# Mutating a Minibinder Against Ferredoxin

The target is ferredoxin.

Target sequence: MGDRWHVEVDRSVCIGSGMCVGTAPDGFTLDTARQSHPTHPETDAAEKILEAAESCPVEAITLTLLGSGEVVFPPED

Starting binder sequence: SHRAMRTIRRMHKFAAHARNNPEVSEEIQKAAVEALVERAARARPGENARRALRFARRVLRNFSPSGLSAAFSEIHRIIFQ

Predicted starting complex, target first:
Amino acid sequence: MGDRWHVEVDRSVCIGSGMCVGTAPDGFTLDTARQSHPTHPETDAAEKILEAAESCPVEAITLTLLGSGEVVFPPED
Amino acid sequence: SHRAMRTIRRMHKFAAHARNNPEVSEEIQKAAVEALVERAARARPGENARRALRFARRVLRNFSPSGLSAAFSEIHRIIFQ
């Protein structure tokens, strides 16, 4: 039984670094304004997508569990 | 802490990305470094991470494109010593 995630990018925070596309090219796309969009907003949990969220310098990416809405990324302090 | 050092390692990965991707402008580089320094500082850094953060903050205070590249190289040396 594998978790499924909702992938959200806060484009008001995104600075266009491209780290997400570089880390998980199948999971993120940059638009013409260099703002990141999830290619699949609802997806199976994947190590590369978590790595992309972790690598974003401004933490524009949020991962939550589908169904419950529990936050997978960013972690609680 | 382990989380602080992981954030410092992300600075190194970002630096490599920026060197290989000229579309990552100077403005984006500065904003990214500022955000990563803030993240690492909040993660209760140990001595090596604090040393790297002090150096990064000094470079940001006197920002220049060449200074920023040098800062990433020095941070890399600190974390891989």

Every judgment of binding here comes from a prediction, and the structures, like the outcomes, are computed rather than measured.

## 1. I28L

The first step replaces I28, in the binder's second helix, with its isomer leucine. The isoleucine rests against G16 and S17 in a loop of the target.

The modelled interface deteriorates sharply, and the starting sequence remains the working design. The mutant cannot be placed reliably on the target, so there are no new contacts to inspect. Since the mutation only moves a branch one carbon farther from the backbone, the fit against this loop probably depends on exact shape.

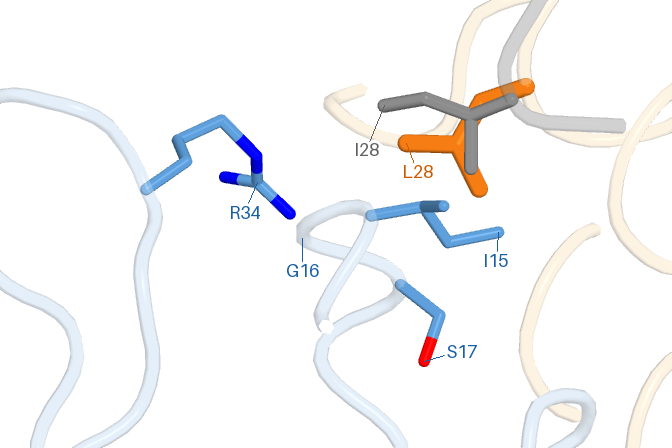
I28L near target I15, G16, S17 and R34, with the old side chain in gray, the new one in orange and target residues in blue. Throughout, dashed lines are the polar contacts of just the one model drawn; the text counts only contacts that most of the models share.

## 2. H17S

H17, in the binder's first helix, becomes serine. The histidine forms a hydrogen bond to the backbone of target S17 and lies against target G18 and M19.

A large deterioration follows, and histidine stays. The prediction offers no dependable arrangement for the complex. Serine can also form hydrogen bonds, but it is probably too short to reach the same backbone, and it has no ring to cover the neighboring residues.

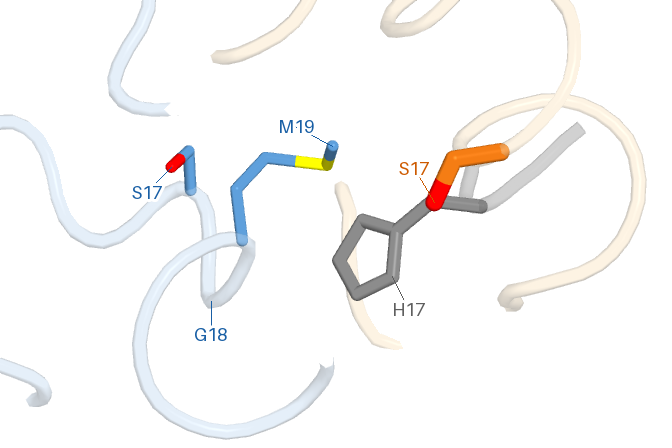
H17S beside target S17, G18 and M19.

## 3. E23N

This mutation puts a neutral asparagine in place of E23, a binder loop residue that only grazes target R34.

The modelled interface is essentially unchanged, and the mutation is not carried forward. N23 makes the same marginal contact. Although glutamate and arginine carry opposite charges, this pair seems too loosely associated to contribute much.

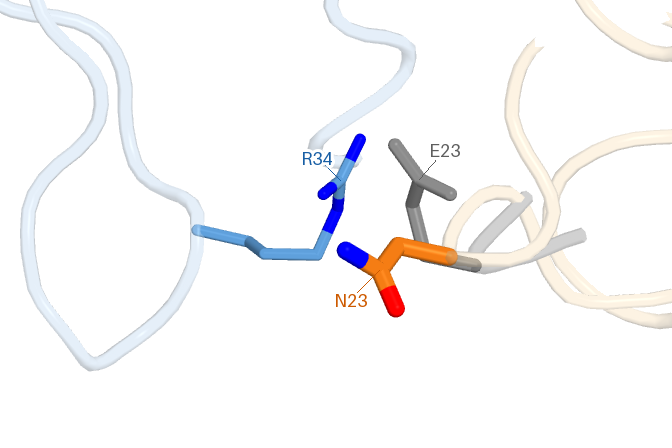
E23N with target R34.

## 4. V24H

The next residue of the binder loop, V24, changes to histidine. The valine is in faint contact with target S17 and R34.

Here the modelled interface deteriorates greatly, so the working design keeps V24. No reliable binding geometry emerges, and the valine's slight contacts do not explain so large a loss. There may be too little room for a bigger, more polar ring, or the valine may help shape the binder loop.

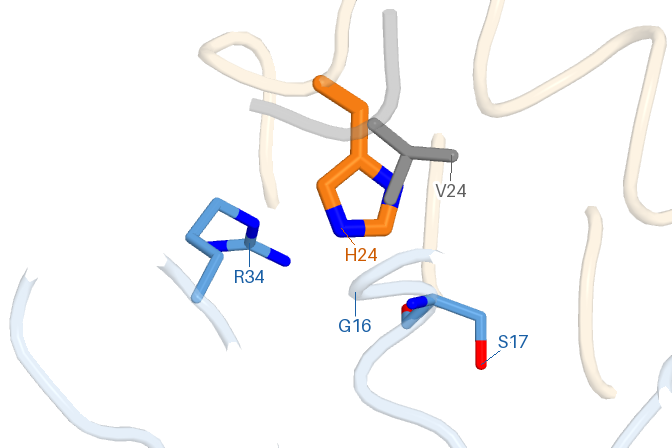
V24H near target G16, S17 and R34.

## 5. A35S

In the binder's second helix, A35 sits against target V58. Mutation to serine adds a hydroxyl group to this small side chain.

The modelled interface holds steady, and alanine is retained. S35 forms a hydrogen bond to the backbone of target P57, while binder R39 gains both packing and a backbone hydrogen bond with target V58. These additions bring no clear benefit, perhaps because polar groups must give up bonds to water in order to bond with each other.

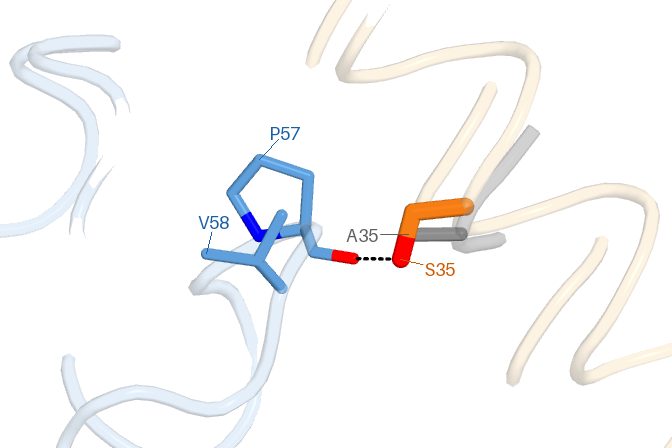
A35S next to target P57 and V58.

## 6. R10V

Valine replaces R10 in the binder's first helix. The long, positively charged arginine lies against E54 and S55 in a helix of the target.

The modelled interface improves greatly, and R10V enters the working design. V10 keeps the contact with target S55 and gives up the one with E54. Nearby, binder K13 gains hydrogen bonds to target T23 and S55. The arginine has no salt bridge with E54 in the starting model, so its charge may be poorly compensated there. A compact nonpolar residue plausibly packs at lower cost and leaves K13 room to reach its partners.

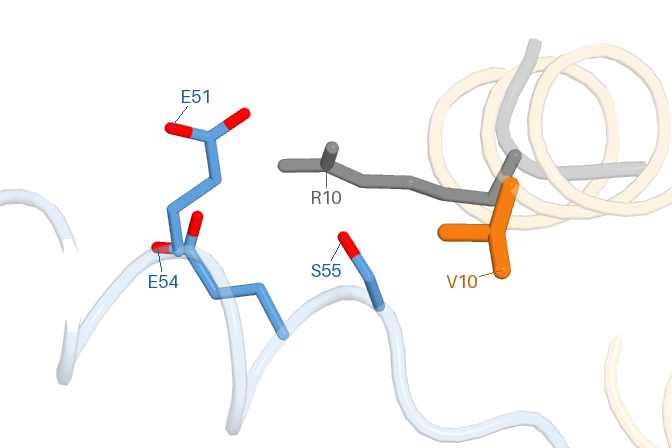
R10V facing target E51, E54 and S55.

## 7. A32I

With V10 in place, A32 in the binder's second helix is enlarged to isoleucine. The alanine's methyl group touches target P57.

This step plainly improves the modelled interface, and the working design now carries R10V and A32I. I32 reaches target I15 and S17 as well as P57, spanning two loops and probably filling space that alanine leaves empty.

Other contacts shift too. Binder R3 gains a salt bridge with target E59, and binder V10 meets target P57. Meanwhile binder K13 loses its contacts with target M19 and T23, and binder I28 no longer rests on target S17. The improvement presumably reflects the balance of these changes.

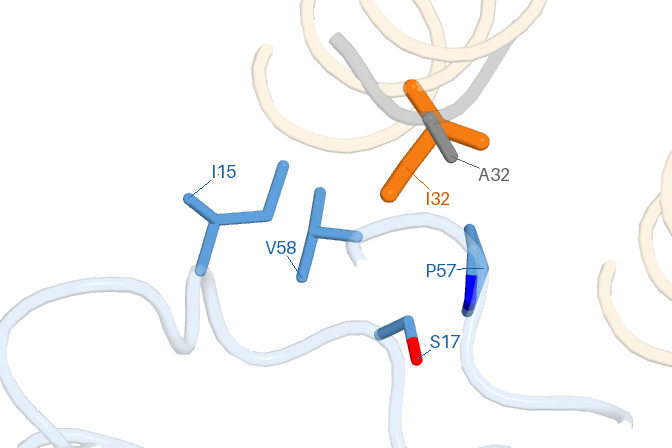
A32I among target I15, S17, P57 and V58.

## 8. A4V

A4, near the start of the binder's first helix, has no lasting contact with the target. It is mutated to valine.

No appreciable change appears in the modelled interface, and A4 stays. The valine also fails to engage the target, which suggests that added nonpolar surface is of little use without something to pack against.

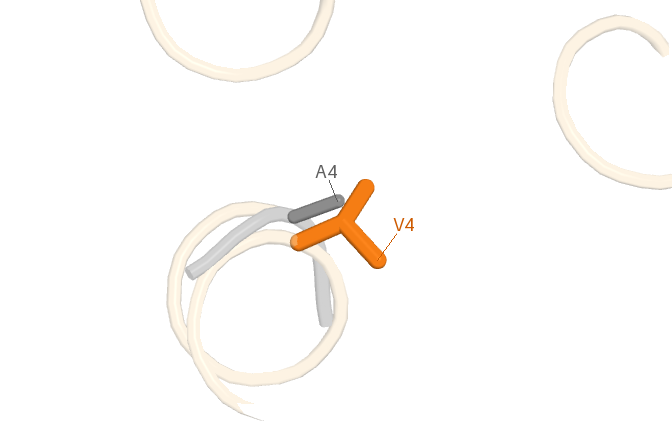
A4V, with no target residue close enough to be drawn.

## 9. R3W

Tryptophan takes the place of R3 in the binder's first helix. In the working design, this arginine forms salt bridges with target E59 and D77 and also lies against D77.

The result is a clear deterioration, and the mutation is dropped. W3 settles against target P75, and both salt bridges are gone. An aromatic ring can pair well with proline, but here that contact apparently does not make up for leaving the two acidic residues.

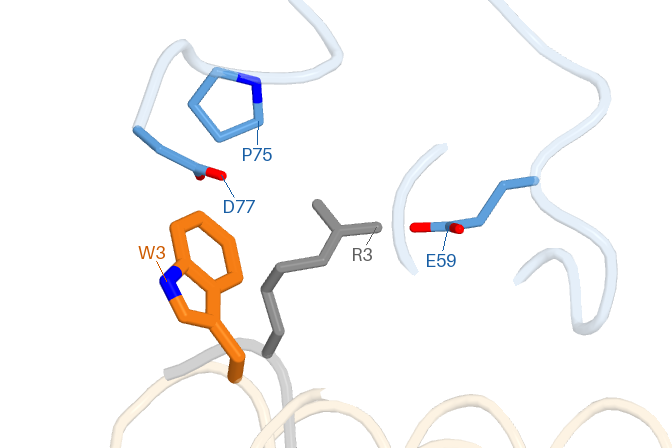
R3W with target E59, P75 and D77.

## 10. I32Q

Binder I32, which touches target I15, S17 and P57 from the second helix, is changed to glutamine.

The modelled interface deteriorates severely, and the working design keeps isoleucine. With no trustworthy placement of the mutant, the cause can only be inferred. Glutamine would bring a polar amide against the hydrocarbon side chains of target I15 and P57. A preference for nonpolar groups fits all three residues seen here, with alanine tolerated, isoleucine better and glutamine disruptive.

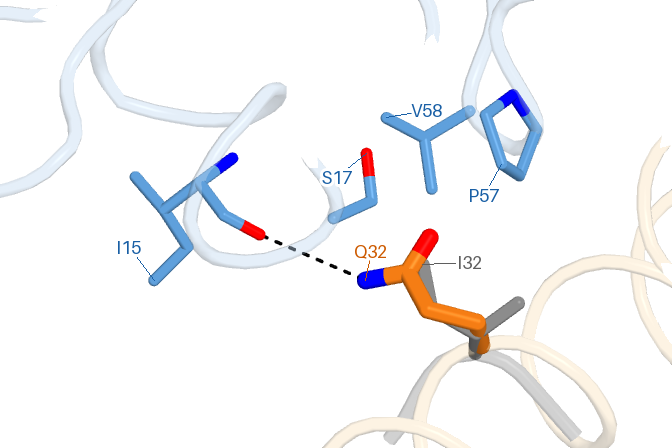
I32Q among target I15, S17, P57 and V58.

## 11. G67S

This step converts G67, in the binder's fourth helix, to serine. The glycine makes no sustained contact with ferredoxin.

The modelled interface stays much as it is, and the mutation is set aside. S67 finds no partner on the target either. Serine restricts the backbone more than glycine does, but any effect on this helix does not seem to reach the binding face.

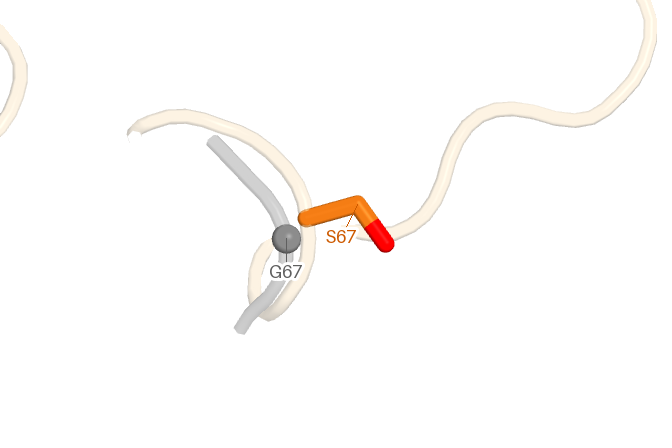
G67S, with no target residue near enough to show.

## 12. S64N

S64 lies in a binder loop and has no persistent partner on the target. It becomes asparagine, another small polar residue.

The effect on the modelled interface is negligible, so serine remains. N64 likewise stays out of steady contact. Elsewhere, binder R3 loses its salt bridge with target E59 and its packing against D77, a hint that R3 does not need its full set of contacts.

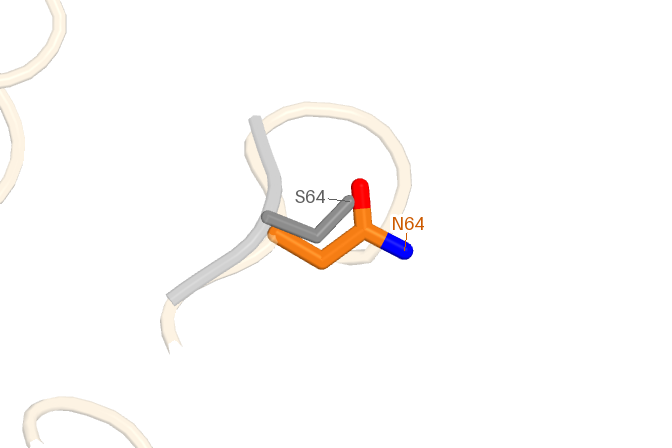
S64N, with no target residue within drawing range.

## 13. A31F

Phenylalanine is introduced at A31 in the binder's second helix. In the working design, the alanine only brushes target I15.

The modelled interface plainly deteriorates, and A31 is kept. F31 does pack against target I15 and V58. However, binder I32 loses contact with target S17, and binder R39 loses its hydrogen bonds to the backbone of target C56 and P57. The bulky ring probably props the helix away from the target, gaining contacts at its neighbors' expense.

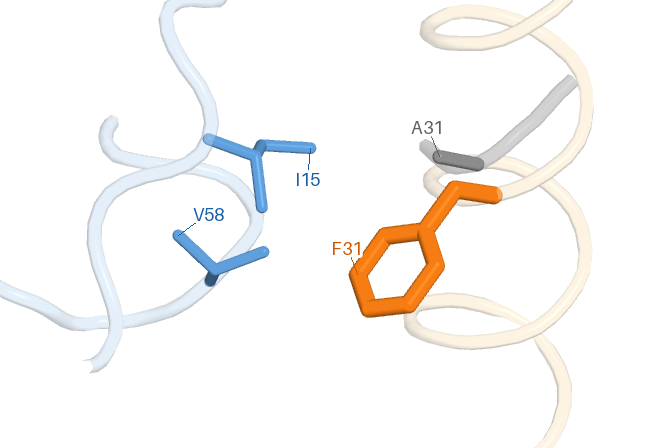
A31F beside target I15 and V58.

## 14. F80L

Near the end of the binder's fourth helix, F80 is mutated to leucine. The aromatic side chain has no regular contact with the target.

Little changes in the modelled interface, and the working design stands. L80 is no more involved with the target than F80. Leucine preserves the hydrophobic character of the position, which may be enough for any role it has within the binder.

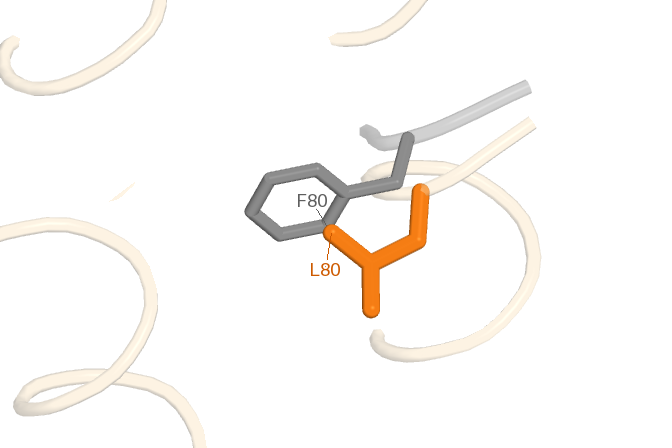
F80L, with no target residue close enough to appear.

## 15. R58E

This mutation reverses the charge of R58, a residue in the binder's third helix with no stable contact across the interface.

The modelled interface neither improves nor deteriorates appreciably, and arginine is retained. Binder E58 makes no steady contact, so its charge is probably too remote to matter to the acidic target. The salt bridge between binder R3 and target E59 again disappears without evident cost.

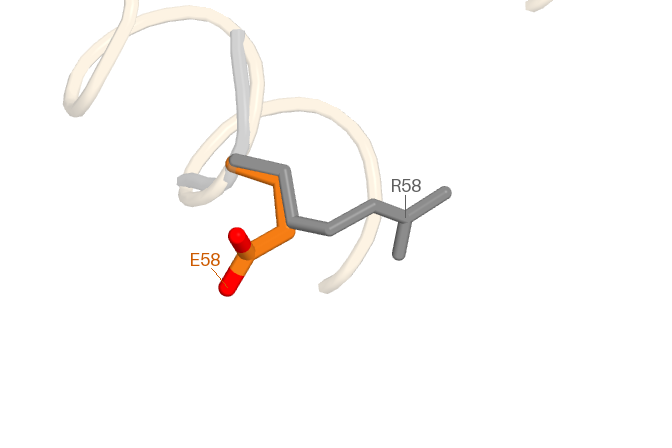
R58E, with no target residue near enough to be drawn.

## 16. R3Y

Binder R3 is now exchanged for tyrosine. The arginine pairs with target E59 and D77 through salt bridges and also packs against the latter.

The modelled interface comes out about level, and R3 stays in the working design. Y3 forms a hydrogen bond to target E59 and rests against it. A positive charge is therefore not essential here in the predictions. Unlike tryptophan, tyrosine keeps a polar link to an acidic residue, which may be why it can stand in for arginine.

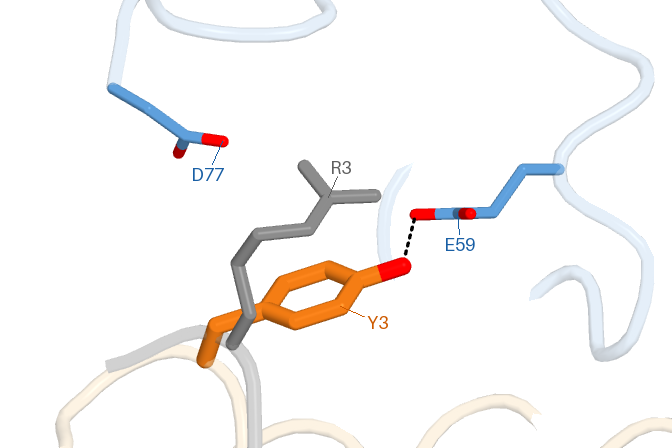
R3Y with target E59 and D77.

## 17. R3L

Leucine, a purely nonpolar residue, replaces the same first-helix arginine, the partner of target E59 and D77.

This time the modelled interface deteriorates distinctly, and the mutation is discarded. L3 hardly reaches target D77. Binder R6 gains packing against target F73, and binder K13 against target M19 and S55, but these contacts evidently do not compensate. Taken together, the variants suggest that position 3 needs a salt bridge or hydrogen bond to at least one of the two carboxylates.

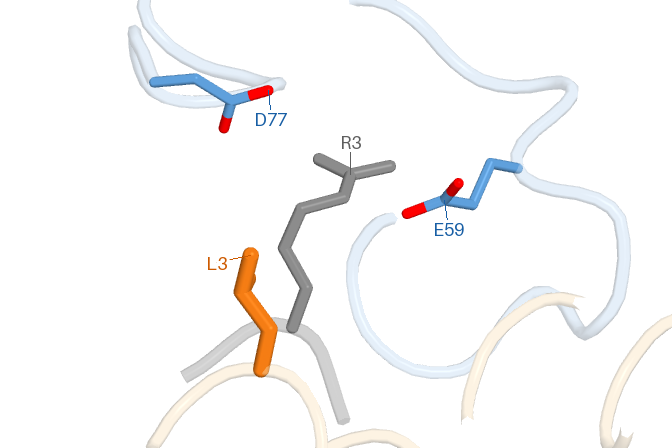
R3L with target E59 and D77.

## 18. E23K

Binder loop residue E23, in glancing contact with target R34, becomes lysine. This places a positive charge near the arginine.

The modelled interface is practically unaffected, and glutamate remains. K23 touches R34 just as lightly. Negative, neutral and positive side chains all fare alike at this position, so its charge appears to matter little.

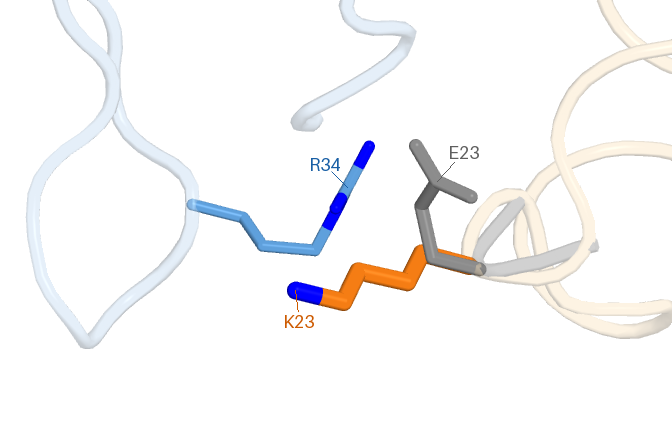
E23K with target R34.

## The final design

The best design overall is the one reached in step 7, carrying R10V and A32I. Its interface is predicted with confidence and is greatly improved over that of the starting model.

Final binder sequence: SHRAMRTIRVMHKFAAHARNNPEVSEEIQKAIVEALVERAARARPGENARRALRFARRVLRNFSPSGLSAAFSEIHRIIFQ

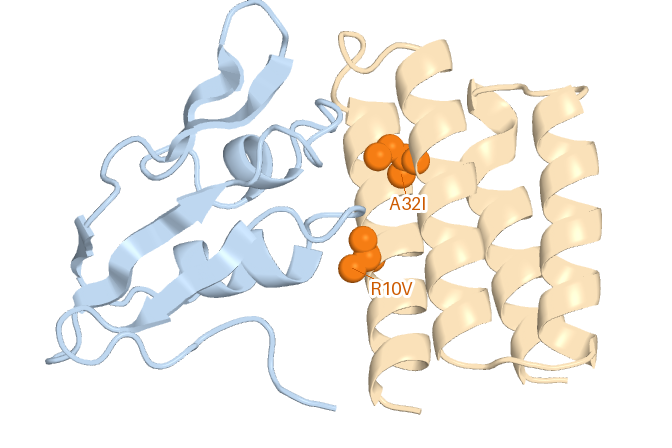
The final complex, with ferredoxin in pale blue, the binder in pale orange and the side chains introduced by R10V and A32I as orange spheres.

## What ferredoxin wants from a binder

The predictions favor closely fitted nonpolar side chains on the binder's first two helices. Position 10 suits a compact valine against target S55 and P57, and position 32 suits an isoleucine spanning target I15, S17 and P57. At the target loop from G16 to M19, the models favor keeping binder I28 for its apparent shape fit and H17 for its ring packing and backbone hydrogen bond.

Polar side chains meet the surrounding acidic residues. Binder position 3 does best with a group that bonds to target E59 or D77, as arginine and tyrosine do. Binder K13 pairs with target E51 and S55, and binder R39 with target E59 and the backbone of C56 and P57. Binder F14 and L36 add packing against target M19 and P57, respectively. These last four binder residues are never mutated, so their importance is inferred from contacts alone.

The predictions disfavor leucine at binder position 28, serine at 17, glutamine at 32, and leucine or tryptophan at 3. They also disfavor the larger rings tried at 24 and 31, where a light contact is no guarantee of spare room. Changes of charge at 23, an added hydroxyl at 35 and the mutations away from the binding face bring no clear predicted gain.